A nanobody against a small heat shock protein domain

The target is an SHSP domain-containing protein from Pseudomonadota: MPSRDLERWMWAEACSMLDQAERLQRQFFDPPGRRGAARAWQPPVDIYATGNELVIMAALPGVTAERLEVGIDGAMLVIAGERRLPDALRGHQVQRLEIPRGRFERRLRLPPGVYQIDRLELNHGCLVLVLHRAPSLTGE

The starting binder is a nanobody (VHH): QLQLVESGGGLVQAGGSMRLSCAASGTDGFRSMGWHRQAPGKQRELVAKILLGFPLYDDSVKGRFTISRDNTKNTVYLQMNSLKVEDTAVYYCAAQESDELFKTYWGQGTQVTVSS

The site centres on two stretches of target strand, Leu68 to Gly71 and Ile117 to Leu122, with Ala65 and Glu66 in an adjoining loop and Val78 and Ala80 on a nearby strand. In the starting design, the nanobody's second binding loop, CDR2, lays Leu51, Leu52, Phe54 and Leu56 around target Leu120, while side chains from all three binding loops meet target Glu69. Residues are numbered sequentially along each chain, not by an antibody convention. All structures and outcomes here are computed predictions, and experiments might show different effects on binding.

The first variant combines Asp99Ser and Leu101Phe in CDR3, and it ranks higher than the start. Position 99 has no lasting contact with the target in either form. Leu101 touches only target Glu69, whereas the phenylalanine also covers Val70, Gly71, Val78 and Ala80. A broad ring on this largely nonpolar surface is a plausible source of the gain, although the two replacements are not separated. Both are carried forward.

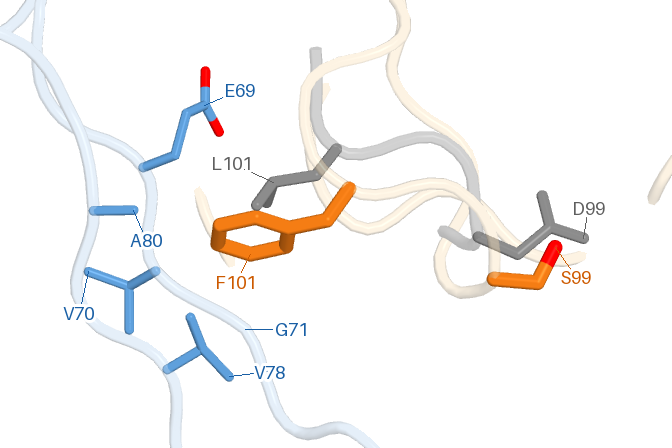
Leu101Phe and Asp99Ser, with old side chains in gray, new ones in orange, and target Glu69, Val70, Gly71, Val78 and Ala80 in blue. Dashes in these pictures mark polar contacts in a single prediction; the text counts only contacts that most of the models share.

Leu56Lys, in CDR2, ranks far lower than the best design so far. The leucine rests against target Ala65 and Leu120, and with lysine the nanobody cannot be placed reliably. The likely difficulty is a charged group brought against two nonpolar side chains.

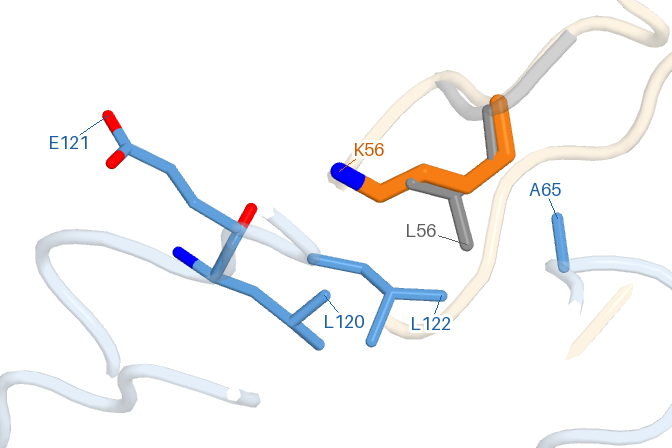
Leu56Lys, overlaid on the earlier design's pose, with target Ala65, Leu120, Glu121 and Leu122.

Leu52Phe, in the same loop, is far inferior by the score. Leucine reaches target Val70, Ile117 and Leu120; phenylalanine keeps the first two but exchanges Leu120 for Gly71. Since both residues are hydrophobic, shape probably decides the matter, with the flat ring fitting less well between the strands.

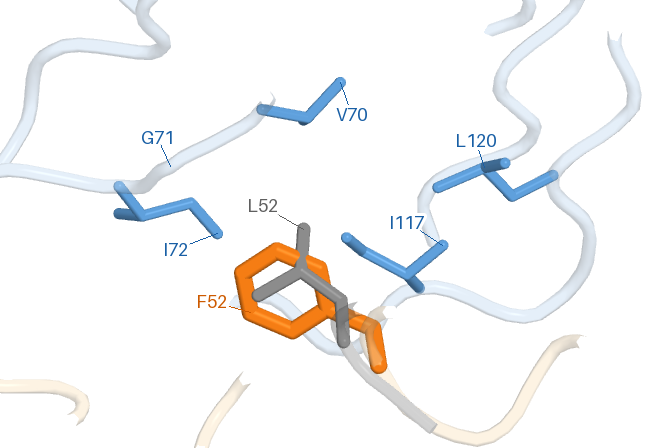
Leu52Phe beside target Val70, Gly71, Ile117 and Leu120.

With Phe102Gly in CDR3, the design ranks higher. The ring's contacts with target Ala80 and Arg103 give way to a hydrogen bond from the glycine backbone to target Glu69. That glutamate also loses its salt bridge with binder Lys49 and its hydrogen bond with binder Gln96. Glycine's flexibility may let the main chain adopt a shape worth more than the contacts surrendered. The replacement is kept.

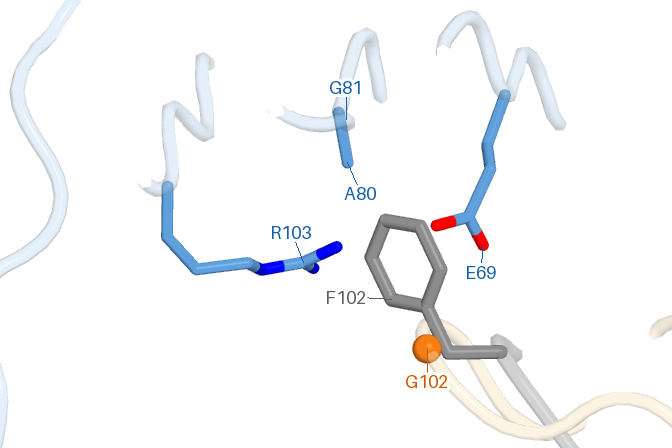
Phe102Gly with target Glu69, Ala80, Gly81 and Arg103.

The CDR2 replacement Leu51Tyr ranks far lower. Leucine sits among target Leu68, Val70 and Leu120, but tyrosine lies against Glu69, Val70 and Val78, and the nanobody shifts. Binder Leu52 leaves target Val70, Ile117 and Leu120 for Val78. New hydrogen bonds from binder Ser32 and Lys49 apparently cannot repay the disruption of this hydrophobic cluster.

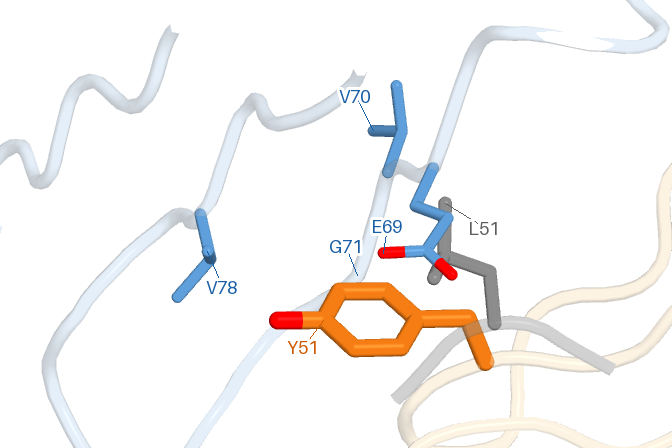
Leu51Tyr, with the old binder overlaid on the new pose, beside target Glu69, Val70, Gly71 and Val78.

Gly102Pro, in CDR3, is far inferior to the best design so far. Proline has no backbone amide hydrogen to donate, and position 102 loses its bond to target Glu69 without finding another stable contact. Binder Gln96 also parts from that glutamate, and binder Leu52 from target Ile117 and Leu120. The missing donor and a stiffer loop may both contribute.

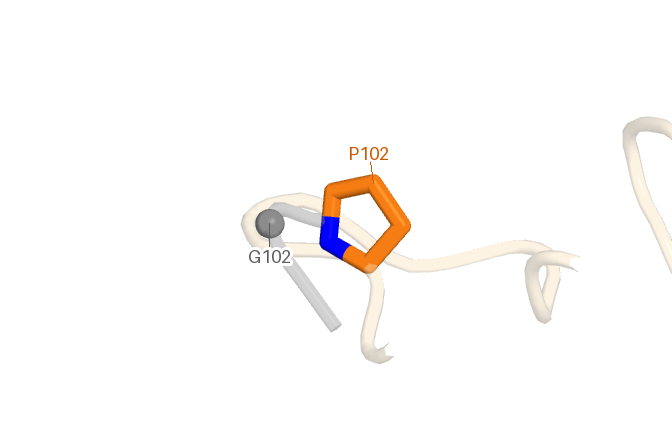
Gly102Pro, with the old binder overlaid on the new pose and no target residue near enough to be drawn.

Pairing Leu52Pro in CDR2 with Phe101Tyr in CDR3 gives a variant that ranks far lower. No dependable arrangement of the complex emerges. Proline could distort the loop where leucine meets target Val70, Ile117 and Leu120, and the tyrosine hydroxyl could be awkward near target Val78 and Ala80, but the loss cannot be assigned to either.

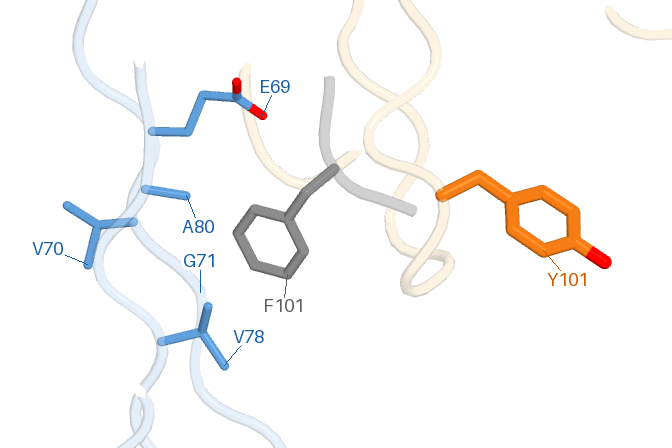
Phe101Tyr, overlaid on the earlier design's pose, with target Glu69, Val70, Gly71, Val78 and Ala80.

Gln96Lys, in CDR3, is far inferior by the score. Glutamine simply leans against target Glu69, while lysine adds a salt bridge to it, as does binder Lys49. Meanwhile the glutamate loses its salt bridge with binder Arg31 and its hydrogen bond with binder Gly102, and binder Phe101 leaves target Gly71. An attractive charge pair can evidently come at the expense of existing interactions.

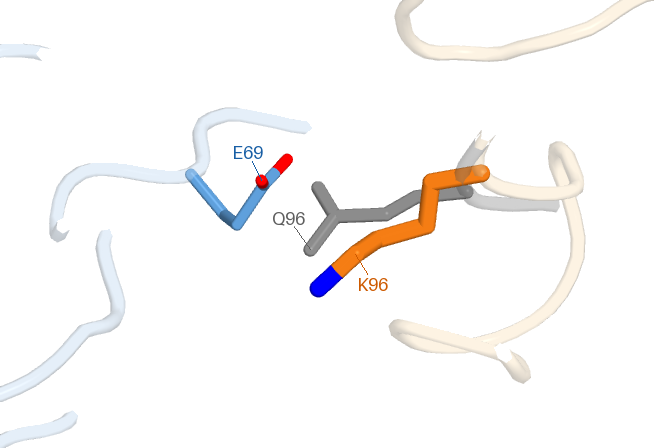
Gln96Lys beside target Glu69.

Phe54Val, in CDR2, leaves the ranking about the same. The ring spans target Ile117, Asp118, Arg119 and Leu120, whereas valine reaches only Leu120, which binder Leu52 no longer touches. The ring's wider coverage therefore seems to add little. The best design so far retains Phe54.

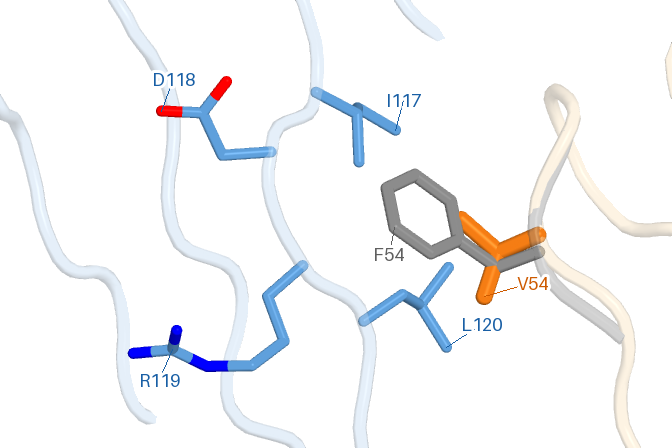
Phe54Val with target Ile117, Asp118, Arg119 and Leu120.

Leu56Phe, also in CDR2, is superior by the score. The ring meets the same target residues as the leucine, Ala65 and Leu120, and binder Lys49 now settles against Ala65 too. A larger nonpolar side chain may fill this space more fully, a reading consistent with the poor showing of lysine here. Phe56 is carried forward.

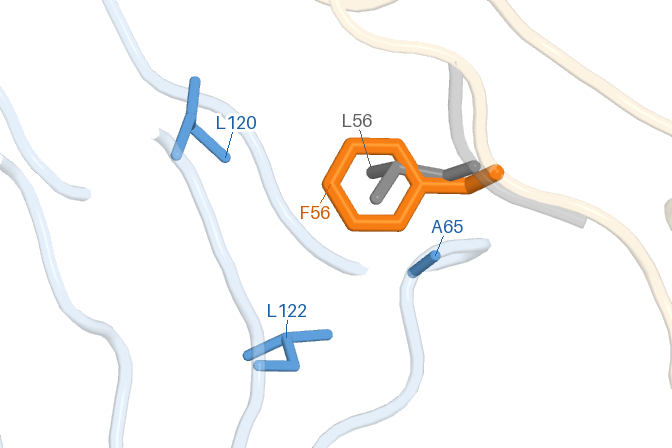
Leu56Phe with target Ala65, Leu120 and Leu122.

Together, the CDR3 replacements Gln96Lys and Ser99Asp rank far lower than the best design so far. Lysine again adds a salt bridge to target Glu69, and position 99 remains without a steady partner. These contacts do not explain the drop, although it matches the result for Gln96Lys alone.

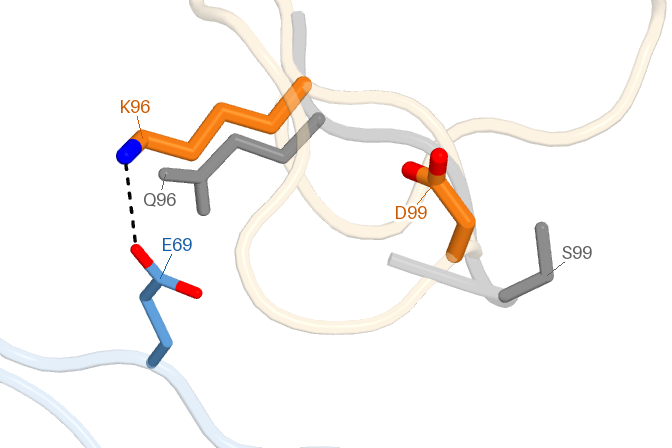
Gln96Lys and Ser99Asp, shown with target Glu69.

In CDR1, Arg31Met ranks far lower. Arginine forms a salt bridge with target Glu69, which the long but uncharged methionine cannot do, and the variant has no trustworthy position on the target. This suggests that the charge pair helps to anchor the nanobody.

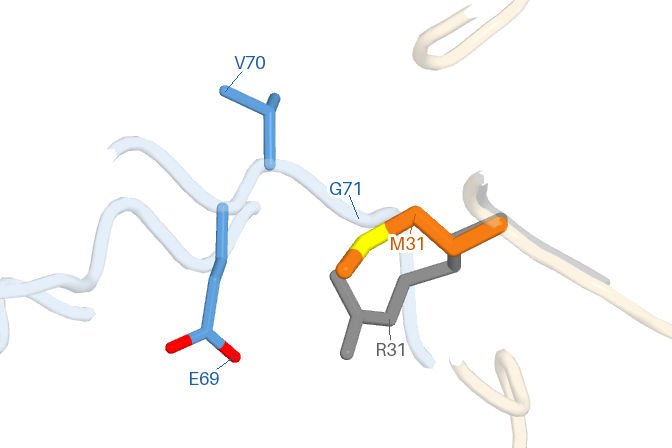
Arg31Met, overlaid on the earlier design's pose, with target Glu69, Val70 and Gly71.

The CDR3 variant Phe101Ser is far inferior by the score. Phenylalanine covers target Glu69, Gly71 and Val78, while the small, polar serine holds no consistent contact. The hydrogen bond from binder Gly102 to target Glu69 disappears as well, so the ring may both bury surface and position the neighbouring backbone.

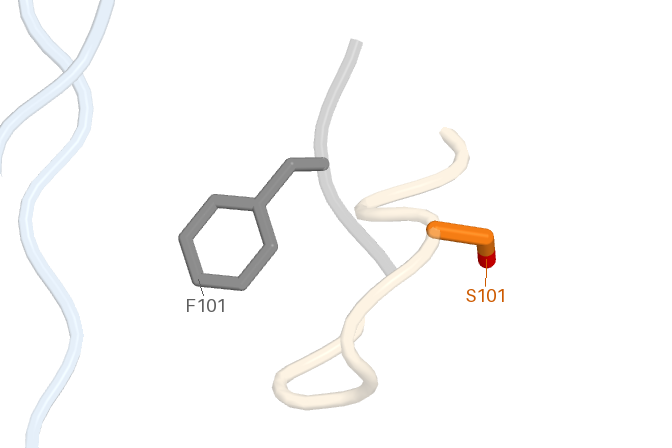
Phe101Ser, with the old binder overlaid on the new pose and no target residue within drawing range.

A variant with Gln96Lys and Glu97Pro, both in CDR3, ranks lower. A salt bridge to target Glu69 replaces the glutamine's simple contact, and neither residue at position 97 engages the target steadily. Binder Phe101 trades target Gly71 for Val70. The contacts leave it unclear why the penalty is milder than in the earlier Lys96 variants.

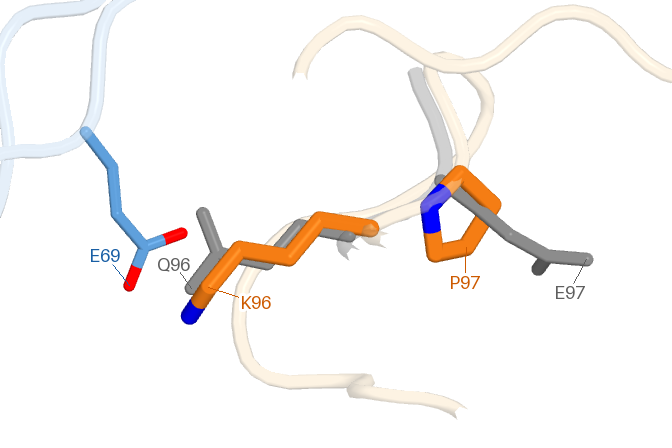
Gln96Lys and Glu97Pro, shown with target Glu69.

Arg31Gly in CDR1, combined with Phe101Met in CDR3, ranks far lower. Glycine gives up the salt bridge to target Glu69 and only grazes Val70 and Gly71. Methionine keeps the ring's contacts with target Glu69 and Val78, exchanging Gly71 for Val70 and Ala80. Binder Ser32 and Lys49 gain hydrogen bonds, but Gly102 loses its own, and binder Leu46 and Leu51 separate from target Ala65 and Val70, respectively. The lost charge pair is a reasonable suspect, though methionine may share responsibility.

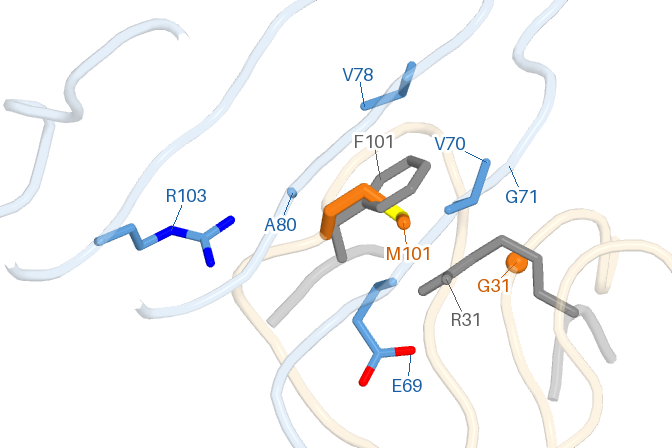
Arg31Gly and Phe101Met with target Glu69, Val70, Gly71, Val78 and Ala80.

The CDR2 pair Leu51Tyr and Phe54Asp is far inferior by the score. Both original side chains adjoin target Leu120, and the altered complex is too uncertain for new contacts to be read. Tyr51 is already costly alone, and aspartate may add repulsion from target Asp118, but its share is unknown.

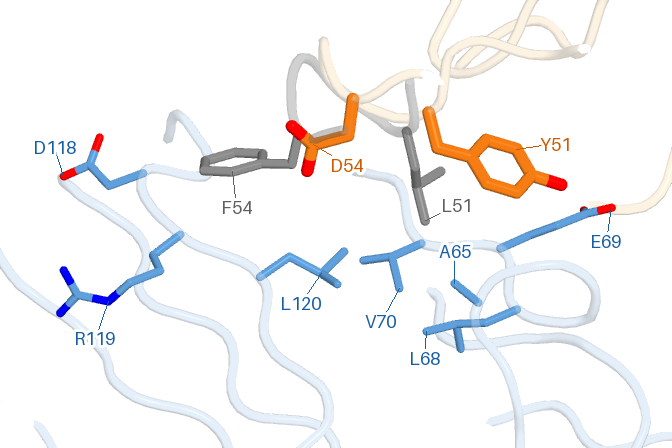
Leu51Tyr and Phe54Asp with target residues including Leu68, Val70, Asp118 and Leu120.

Leu51Thr, in CDR2, ranks far lower. Threonine retains the contact with target Leu120 but lets go of Leu68 and Val70, while binder Leu52 picks up target Gly71. With both a smaller and a larger polar residue faring badly, position 51 appears to need leucine's particular reach and nonpolar character.

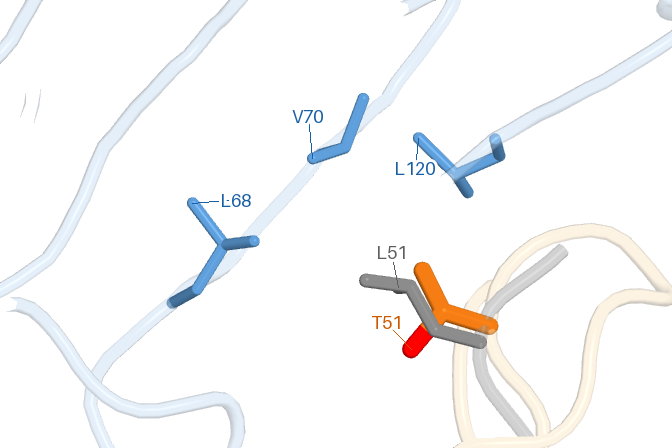
Leu51Thr with target Leu68, Val70 and Leu120.

Phe30Leu in CDR1 and Gln96Glu in CDR3 together rank about level with the best design so far. Position 30 has no persistent target contact before or after. Glu96 puts a negative charge close to target Glu69, where the neutral glutamine rested, and the contacts do not show why the expected repulsion brings no clear penalty. Neither replacement is adopted.

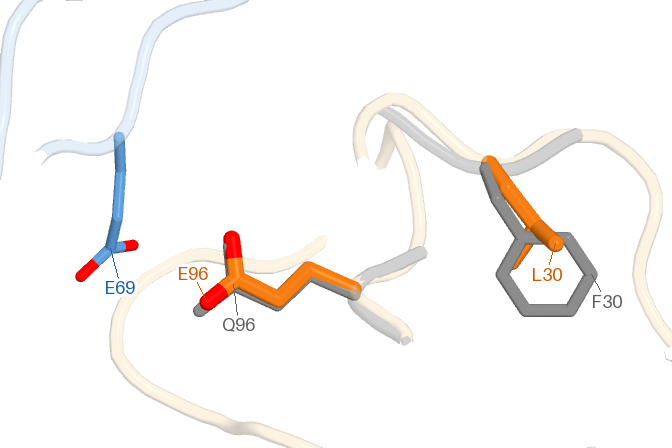
Phe30Leu and Gln96Glu, shown with target Glu69.

The best design overall carries Leu56Phe, Asp99Ser, Leu101Phe and Phe102Gly. It ranks far higher than the start, and its interface is predicted with confidence. Its sequence is: QLQLVESGGGLVQAGGSMRLSCAASGTDGFRSMGWHRQAPGKQRELVAKILLGFPFYDDSVKGRFTISRDNTKNTVYLQMNSLKVEDTAVYYCAAQESSEFGKTYWGQGTQVTVSS

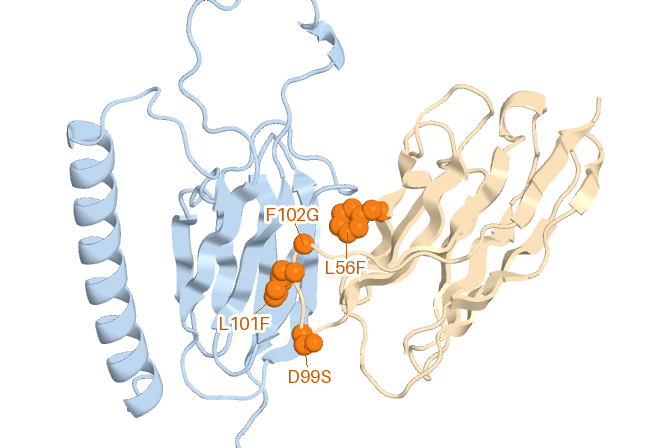
The whole final complex, with the target in pale blue, the binder in pale orange and side chains that differ from the start as orange spheres.

The predictions favor a binder that fits a hydrophobic CDR2 closely around target Val70 and Leu120. Leucine is preferred at binder positions 51 and 52, and phenylalanine at 56, while position 54 accepts valine about as well as phenylalanine. Beside this cluster, binder Lys49 hydrogen-bonds to the backbone of target Ala65 and Leu68, and framework Leu46 lies against target Ala65 and Glu66, although no variant tests either residue.

Around target Glu69, the favored arrangement is a salt bridge from binder Arg31, a backbone hydrogen bond from Gly102 and a neutral Gln96 alongside, with the ring of Phe101 extending over target Gly71 and Val78. The changes to avoid are tyrosine or threonine at 51, phenylalanine at 52, lysine at 56, serine at 101, proline at 102 and removal of the arginine at 31. Lysine at 96 is also disfavored in every variant that carries it, despite its salt bridge. Predicted binding at this site appears to depend more on well-fitted nonpolar side chains and a few well-placed polar partners than on surrounding the glutamate with positive charge.